Researcher: The target is a GNAT family acetyltransferase from Methanosarcina acetivorans, and the binder is a 67-residue minibinder.

Target sequence: MIDMFPMEKGEEQETYELIVRVFHKYVAPVYSENGVARFLGMLSPEGLSEMNNGKNSFVIVARDQSKIIGMISVINDSHIALFFVSPRYQGKGIGKNILDEAIKNCLNRNPELSAVTVSSSPNSKSFYEEAGFEVIGNEINEEGLRFTPMRKLLRQ

Starting binder: SEKEKEYEKVRRRFVRMARELEKEGKITEKERKEYNKFFAKKVEKAKKKGFPEFYLIFIMYFTLFFR

Here is the predicted structure of the unmutated complex.
């Protein structure tokens, strides 16, 4: 049973460690060494806490019993900032469930929201396309980070 | 231009958010000024390269929340 809840105080370290593990496995191989260093240098458990407690941002974690196996963070109540799922739980629809929960929370916070956006890593682009996101611009390669801007229109 | 107005709105929002962090004691006045200078450069790059607004939103949140 996979439970999805807002990240709670005390979960920041475990969530951070999940992000780092998944990033190294799937994202780092398509980034330059400088890009890897910049991404990891931006992350901290304290920053996740700030994001979760922000006025227009939140963090949702997914747990399999006692272990955090996925997370998604949203900023500006509309933009997916971080989204990572443990490798053992990929390909089972869990990622889609986490994404749907985040979008639901966005709509609860702003019923008039017309779209959600993401800056997709190369390895996640097809996942977002299958989830109804469309590419809205060319890949951006800045400071060693590679991402493709994408948007999902929300039907109300 | 309407796009330049959108970038400037994000820059002003950054300045407000940084000021609030200083009021809360989470950053110093020196750090706030450095963050404002850093972000102004990011706004100018985004204007030059035509990056989407949410690129700057991402930079804003990560700069201010992952200090």
């Amino acid at each position: 049973m996979i439970d999805m809840f807002p990240m709670e105080k005390g979960e920041e370290q475990e969530t951070y460690e999940l992000i780092v593990r998944v990033f190294h496995k799937y994202v780092a191989p398509v980034y330059s060494e400088n890009g890897v260093a910049r991404f990891l240098g931006m992350l901290s458990p304290e920053g996740l806490s700030e994001m979760n407690n922000g006025k227009n941002s939140f963090v949702i974690v997914a747990r399999d019993q006692s272990k955090i196996i996925g997370m998604i963070s949203v900023i500006n109540d509309s933009h997916i900032a971080l989204f990572f799922v443990s490798p053992r739980y990929q390909g089972k629809g869990i990622g889609k469930n986490i994404l749907d929960e985040a979008i639901k929370n966005c709509l609860n916070r702003n019923p008039e929201l017309s779209a959600v956006t993401v800056s997709s890593s190369p390895n996640s682009k097809s996942f977002y396309e299958e989830a109804g996101f469309e590419v809205i611009g060319n890949e951006i390669n800045e400071e060693g980070l590679r991402f493709t801007p994408m948007r999902k229109l929300l039907r109300q | 231009s309407e796009k330049e107005k959108e970038y400037e709105k994000v820059r002003r929002r950054f300045v407000r958010m940084a000021r609030e962090l200083e009021k809360e004691g989470k950053i110093t006045e020196k750090e706030r000024k450095e963050y404002n200078k850093f972000f102004a450069k990011k706004v100018e790059k985004a204007k030059k390269k035509g990056f989407p607004e949410f690129y700057l939103i991402f930079i804003m949140y990560f700069t201010l929340f992952f200090r």

What is the site like?

Modeller: Everything said here about structures and binding outcomes is computed, not measured. The target offers a largely nonpolar helical patch around Met42, Leu48 and Met51, beside strands bearing Ile75, His79, Ala81, Glu142 and Phe147. The binder covers these mainly with its third helix, while lysines on its second helix reach target glutamates.

Researcher: Each step is compared with the incumbent, the best design so far. What do Phe54Val, Tyr55Ile and Phe65Thr do together in the third helix?

Modeller: Predicted affinity is lower. In the incumbent, Phe54 rests on the target's His79, Thr117, Ile136 and Pro149, Tyr55 on its Phe147, and Phe65 on its Glu50 and Met51. With all three rings gone, the binder has no reliable placement, and no single change can be blamed.

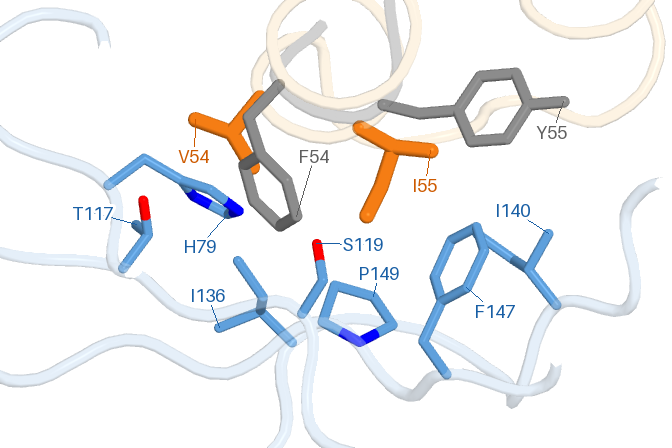
Phe54Val and Tyr55Ile near target His79, Thr117 and Phe147, with old side chains gray, new ones orange and target residues blue. The close-ups each come from a single predicted structure, whose polar contacts are dashed; the text follows the consensus of the predictions, so the two can differ.

Researcher: What about Phe62Tyr, further along that helix?

Modeller: It is expected to hurt badly. Phe62 sits against target Met42, Met51, Ala81 and Leu82, and the variant finds no convincing bound position. Those nonpolar neighbors probably offer an added hydroxyl nothing to replace the water it would shed.

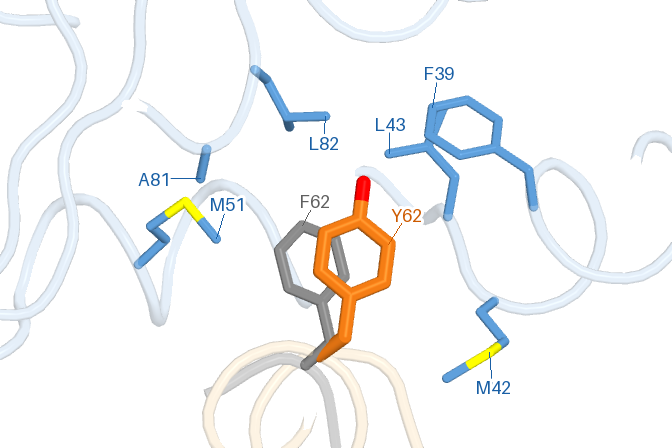
Phe62Tyr among target Met42, Met51, Ala81 and Leu82.

Researcher: And Tyr61Ala, next door?

Modeller: That design is predicted to bind worse. Tyr61 touches target Ser57, Ile75 and Asn76 and hydrogen-bonds to the Asn76 backbone, whereas alanine reaches only Ile75. Binder Phe62 also loses target Met51 and Ala81, so the tyrosine may help seat its neighbor.

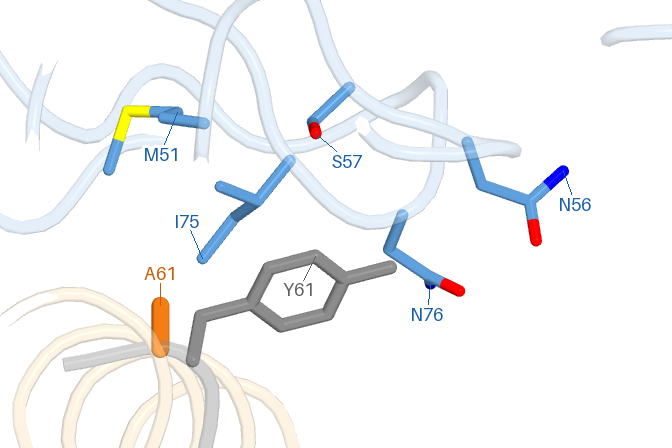
Tyr61Ala beside target Ser57, Ile75 and Asn76.

Researcher: How does Phe66Tyr fare, just past the third helix?

Modeller: Predicted affinity is far lower. Phe66 nestles among target Met42, Leu43, Ser44, Gly47, Leu48 and Met51, but the tyrosine version cannot be placed with confidence. This pocket may be too tight or too greasy for a hydroxyl.

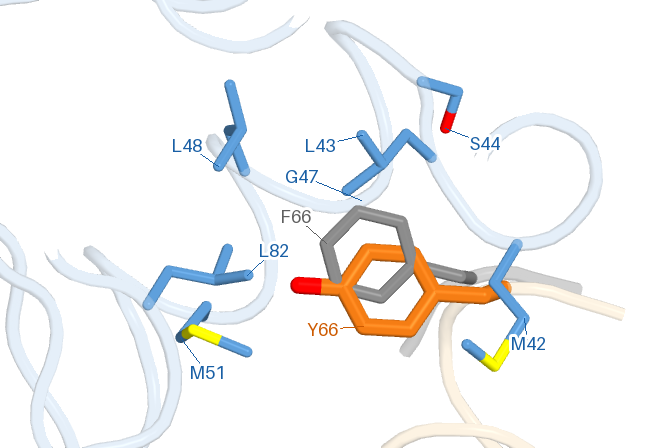
Phe66Tyr, overlaid on the incumbent's pose, with target Met42, Leu48 and Met51.

Researcher: And Phe66Ile?

Modeller: It is computed to be strongly unfavorable, with no dependable pose to replace the ring's contacts in the helical patch. Hydrophobicity alone seems insufficient, as a shorter, branched side chain may not fill the space a flat ring does.

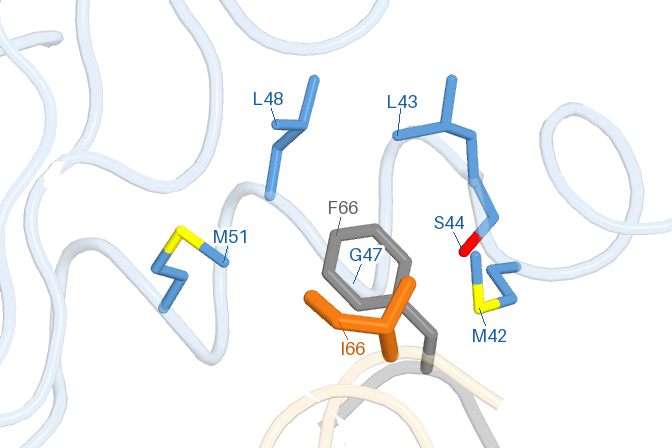
Phe66Ile with target Met42, Gly47, Leu48 and Met51.

Researcher: What comes of Lys42Arg in the second helix, with Phe65Lys and Phe66Lys?

Modeller: The combination is predicted to bind far worse. In the incumbent, binder Lys42 pairs with target Glu143 and both phenylalanines cover the helical patch; the variant's position is uncertain. Putting charges on that patch is a plausible cost, though this step does not separate the changes.

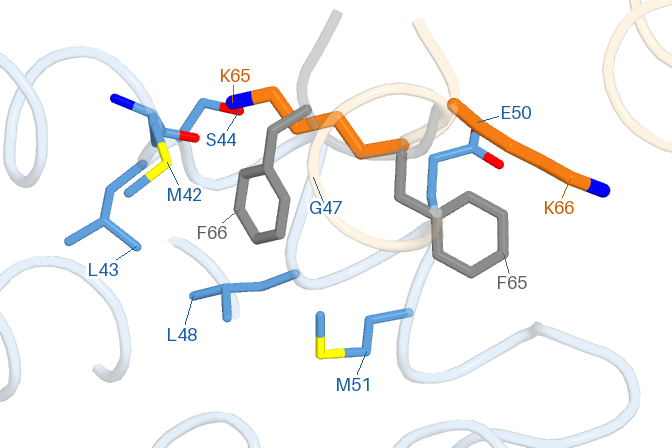
Phe65Lys and Phe66Lys, overlaid on the incumbent's pose, near target Met42, Glu50 and Met51.

Researcher: What does Phe58Asp do, in the middle of the third helix?

Modeller: Predicted affinity is much higher, and this design becomes the incumbent. Phe58 touches only target Ala81, while aspartate lies against target His79 and hydrogen-bonds to both it and Ser119. The carboxylate apparently satisfies polar groups that a phenyl ring cannot. Target Glu142 also gains a salt bridge from binder Lys42 and a hydrogen bond from binder Tyr55, although some packing is lost elsewhere.

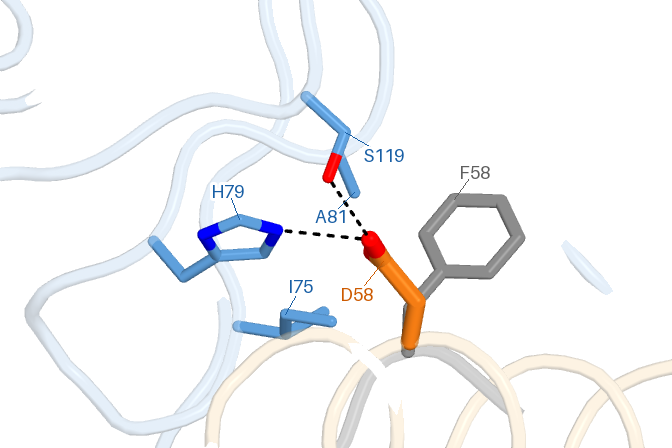
Phe58Asp with target His79, Ala81 and Ser119.

Researcher: With Asp58 carried forward, what about Arg13Leu in the first helix, plus Phe54Ile and Tyr61Gln?

Modeller: Together they are expected to hurt greatly. Target Asn76 loses its hydrogen bonds from binder Arg13 and Tyr61: leucine merely touches it, and glutamine turns to target Met51. Ile54 keeps the old ring's partners except target Ile136, and the new links to target Glu142 disappear. Any of these losses could contribute.

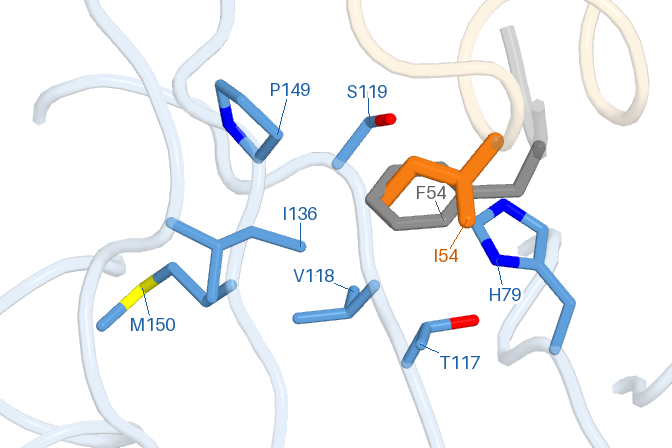
Phe54Ile near target His79, Thr117, Ile136 and Pro149.

Researcher: And Tyr55Phe alone?

Modeller: It is predicted to bind much worse. The ring still meets target Phe147 and picks up Ile140, but without a hydroxyl it cannot hydrogen-bond to target Glu142. Binder Lys42 loses its bridge to that glutamate too, suggesting that the hydroxyl organizes a small polar network.

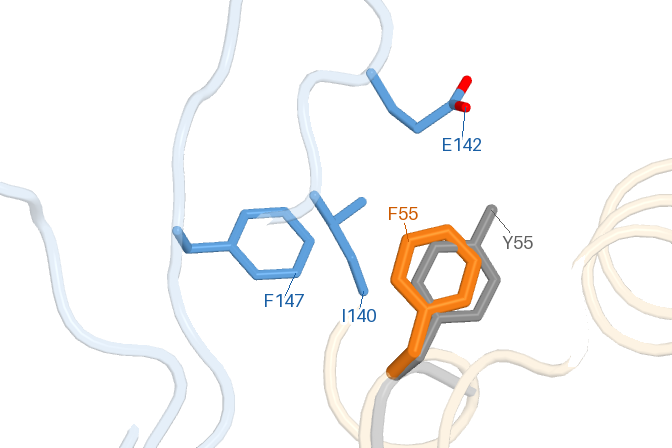
Tyr55Phe beside target Ile140, Glu142 and Phe147.

Researcher: How about Phe66Met?

Modeller: The change is computed to be unfavorable. Methionine retains the ring's contacts apart from target Ser44, while binder Lys42 and Tyr55 let go of target Glu142. A flexible chain can apparently adapt to the pocket but may anchor the binder less firmly.

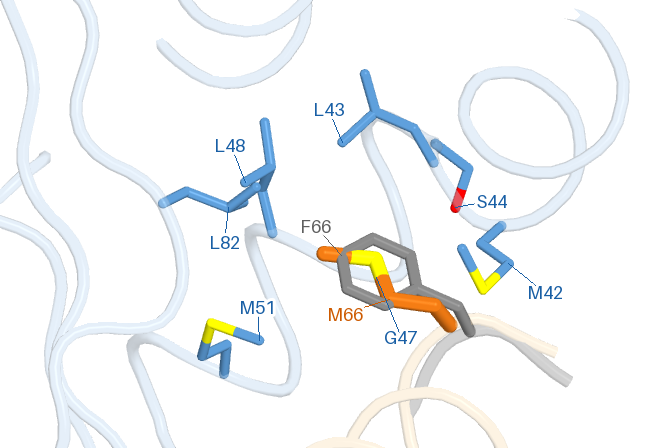
Phe66Met among target Met42, Ser44, Leu48 and Met51.

Researcher: What happens with Asn36Tyr in the second helix, Gly50Asn in the following loop, and Phe54Glu?

Modeller: They are expected to help, and all three enter the incumbent. Binder positions 36 and 50 have no consistent contact with the target before or after. Glu54 stays against target His79 and Thr117 but gives up Ile136 and Pro149. A polar side chain may suit those remaining neighbors, but the contacts do not explain the gain or show which change supplies it.

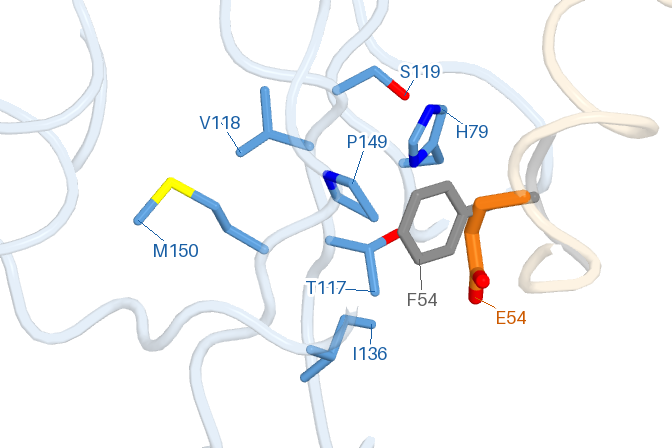
Phe54Glu near target His79, Thr117, Ile136 and Pro149.

Researcher: On that background, what does Tyr61Arg do?

Modeller: Predicted affinity is far lower. Arginine keeps target Ile75 but moves the backbone hydrogen bond from target Asn76 to Ala81. Binder Phe62 meanwhile loses target Ala81 and Leu82, so the long, charged chain may be intruding on its neighbor's place.

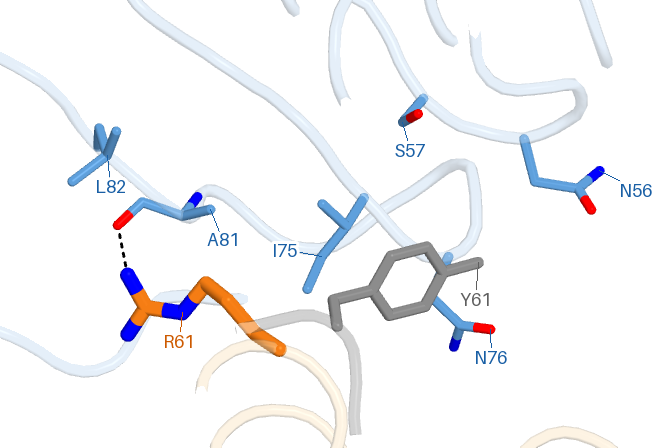
Tyr61Arg with target Ile75, Asn76, Ala81 and Leu82.

Researcher: And the loop change Phe51Met, with Ile57Glu in the third helix and Phe66Tyr?

Modeller: This set is computed to be highly unfavorable. The incumbent's Phe51 touches target Ile140, its Ile57 touches target Ile75 and Asn76, and its Phe66 fills the helical pocket. No trustworthy pose emerges for the variant. Phe66Tyr alone is already expected to hurt, so the other changes cannot be judged.

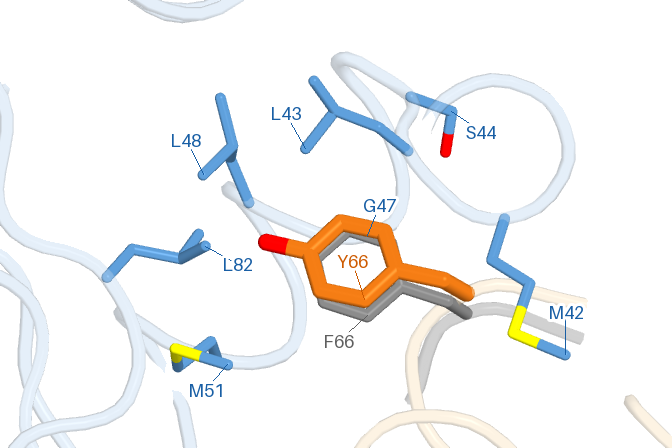
Phe66Tyr with target Met42, Leu43, Leu48 and Met51.

Researcher: What about Lys45Tyr in the second helix, together with Tyr55Phe and Asp58Gln?

Modeller: The design is predicted to bind far worse. Gln58 preserves the hydrogen bonds to target His79 and Ser119. Target Glu142, however, trades its salt bridge with binder Lys45 for a hydrogen bond and packing with tyrosine, and loses its links to binder positions 42 and 55. That echoes Tyr55Phe alone and leaves open whether position 58 needs a charge.

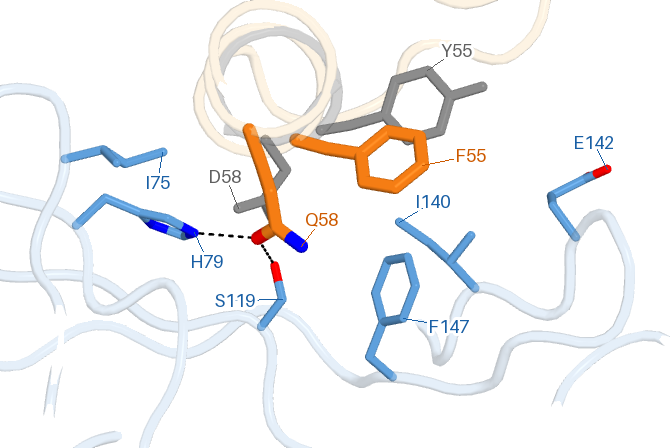
Asp58Gln and Tyr55Phe near target His79, Ser119, Glu142 and Phe147.

Researcher: How do Asp58Leu, Tyr61Ile and Phe66Lys fare?

Modeller: They are expected to hurt severely, and the binder has no clear placement. Leucine and isoleucine cannot make the old side-chain hydrogen bonds to target His79, Ser119 and Asn76, and lysine brings charge to a position that faces a nonpolar pocket. Each is a plausible cause.

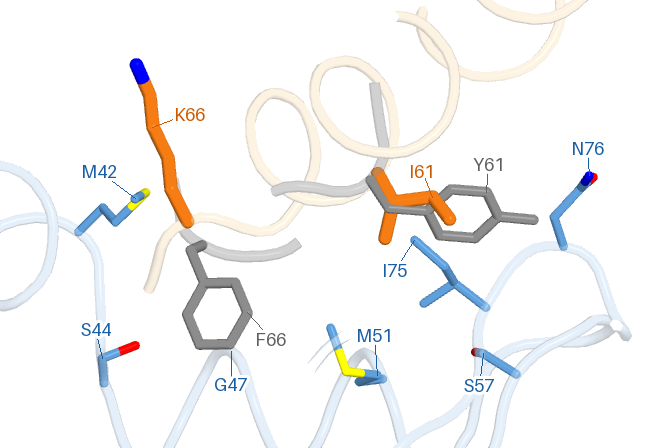
Phe66Lys and Tyr61Ile, overlaid on the incumbent's pose, near target Met42, Met51, Ile75 and Asn76.

Researcher: And Glu54Ser?

Modeller: Predicted affinity is about the same, so the incumbent stays. Glutamate rests on target His79 and Thr117, while serine only grazes them and Pro149, and binder Ile57 gains contact with His79. Neither the charge nor the length of glutamate seems essential.

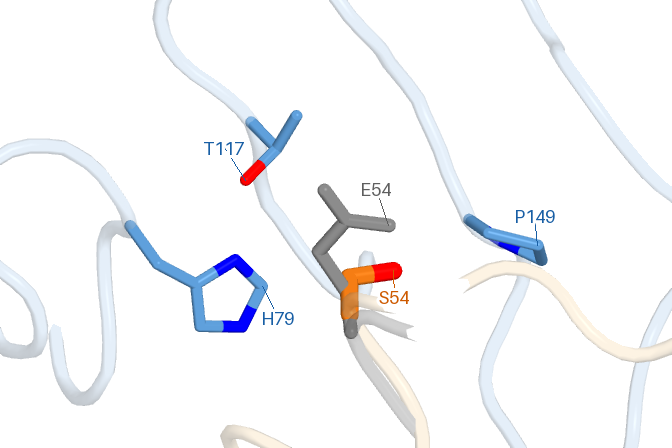
Glu54Ser beside target His79, Thr117 and Pro149.

Researcher: Which design is best overall?

Modeller: The one carrying Asn36Tyr, Gly50Asn, Phe54Glu and Phe58Asp. Its interface is modelled with confidence, and it is predicted to bind far better than the start.

Final binder: SEKEKEYEKVRRRFVRMARELEKEGKITEKERKEYYKFFAKKVEKAKKKNFPEEYLIDIMYFTLFFR

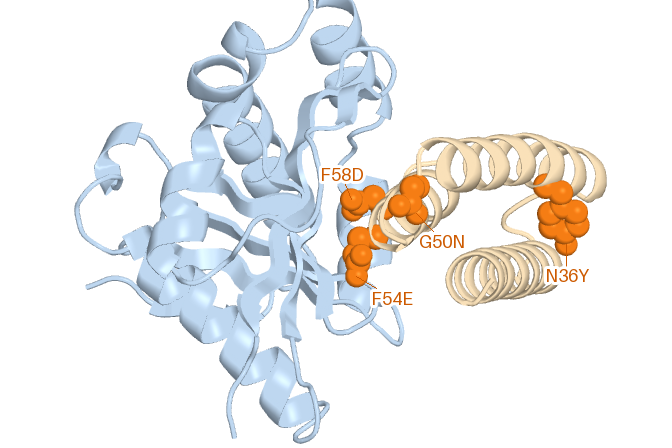
The final complex, with the target pale blue, the binder pale orange and side chains that differ from the start as orange spheres.

Researcher: So what does this target want from a binder?

Modeller: The predictions favor phenylalanine at binder positions 62 and 66, against the nonpolar surface around target Met42. Over the strands they favor hydrogen bonding: binder Asp58 to target His79 and Ser119, binder Tyr61 to the backbone of target Asn76 in an adjoining loop, and binder Tyr55 to target Glu142, supported by binder Lys42 and Lys45. Position 54 accepts either glutamate or serine.

They disfavor a hydroxyl at 62 or 66, isoleucine or methionine at 66, alanine or arginine at 61, and phenylalanine at 55 or 58. In these models, a polar group pays where the target offers it a partner, and plain rings do best where the surface is nonpolar.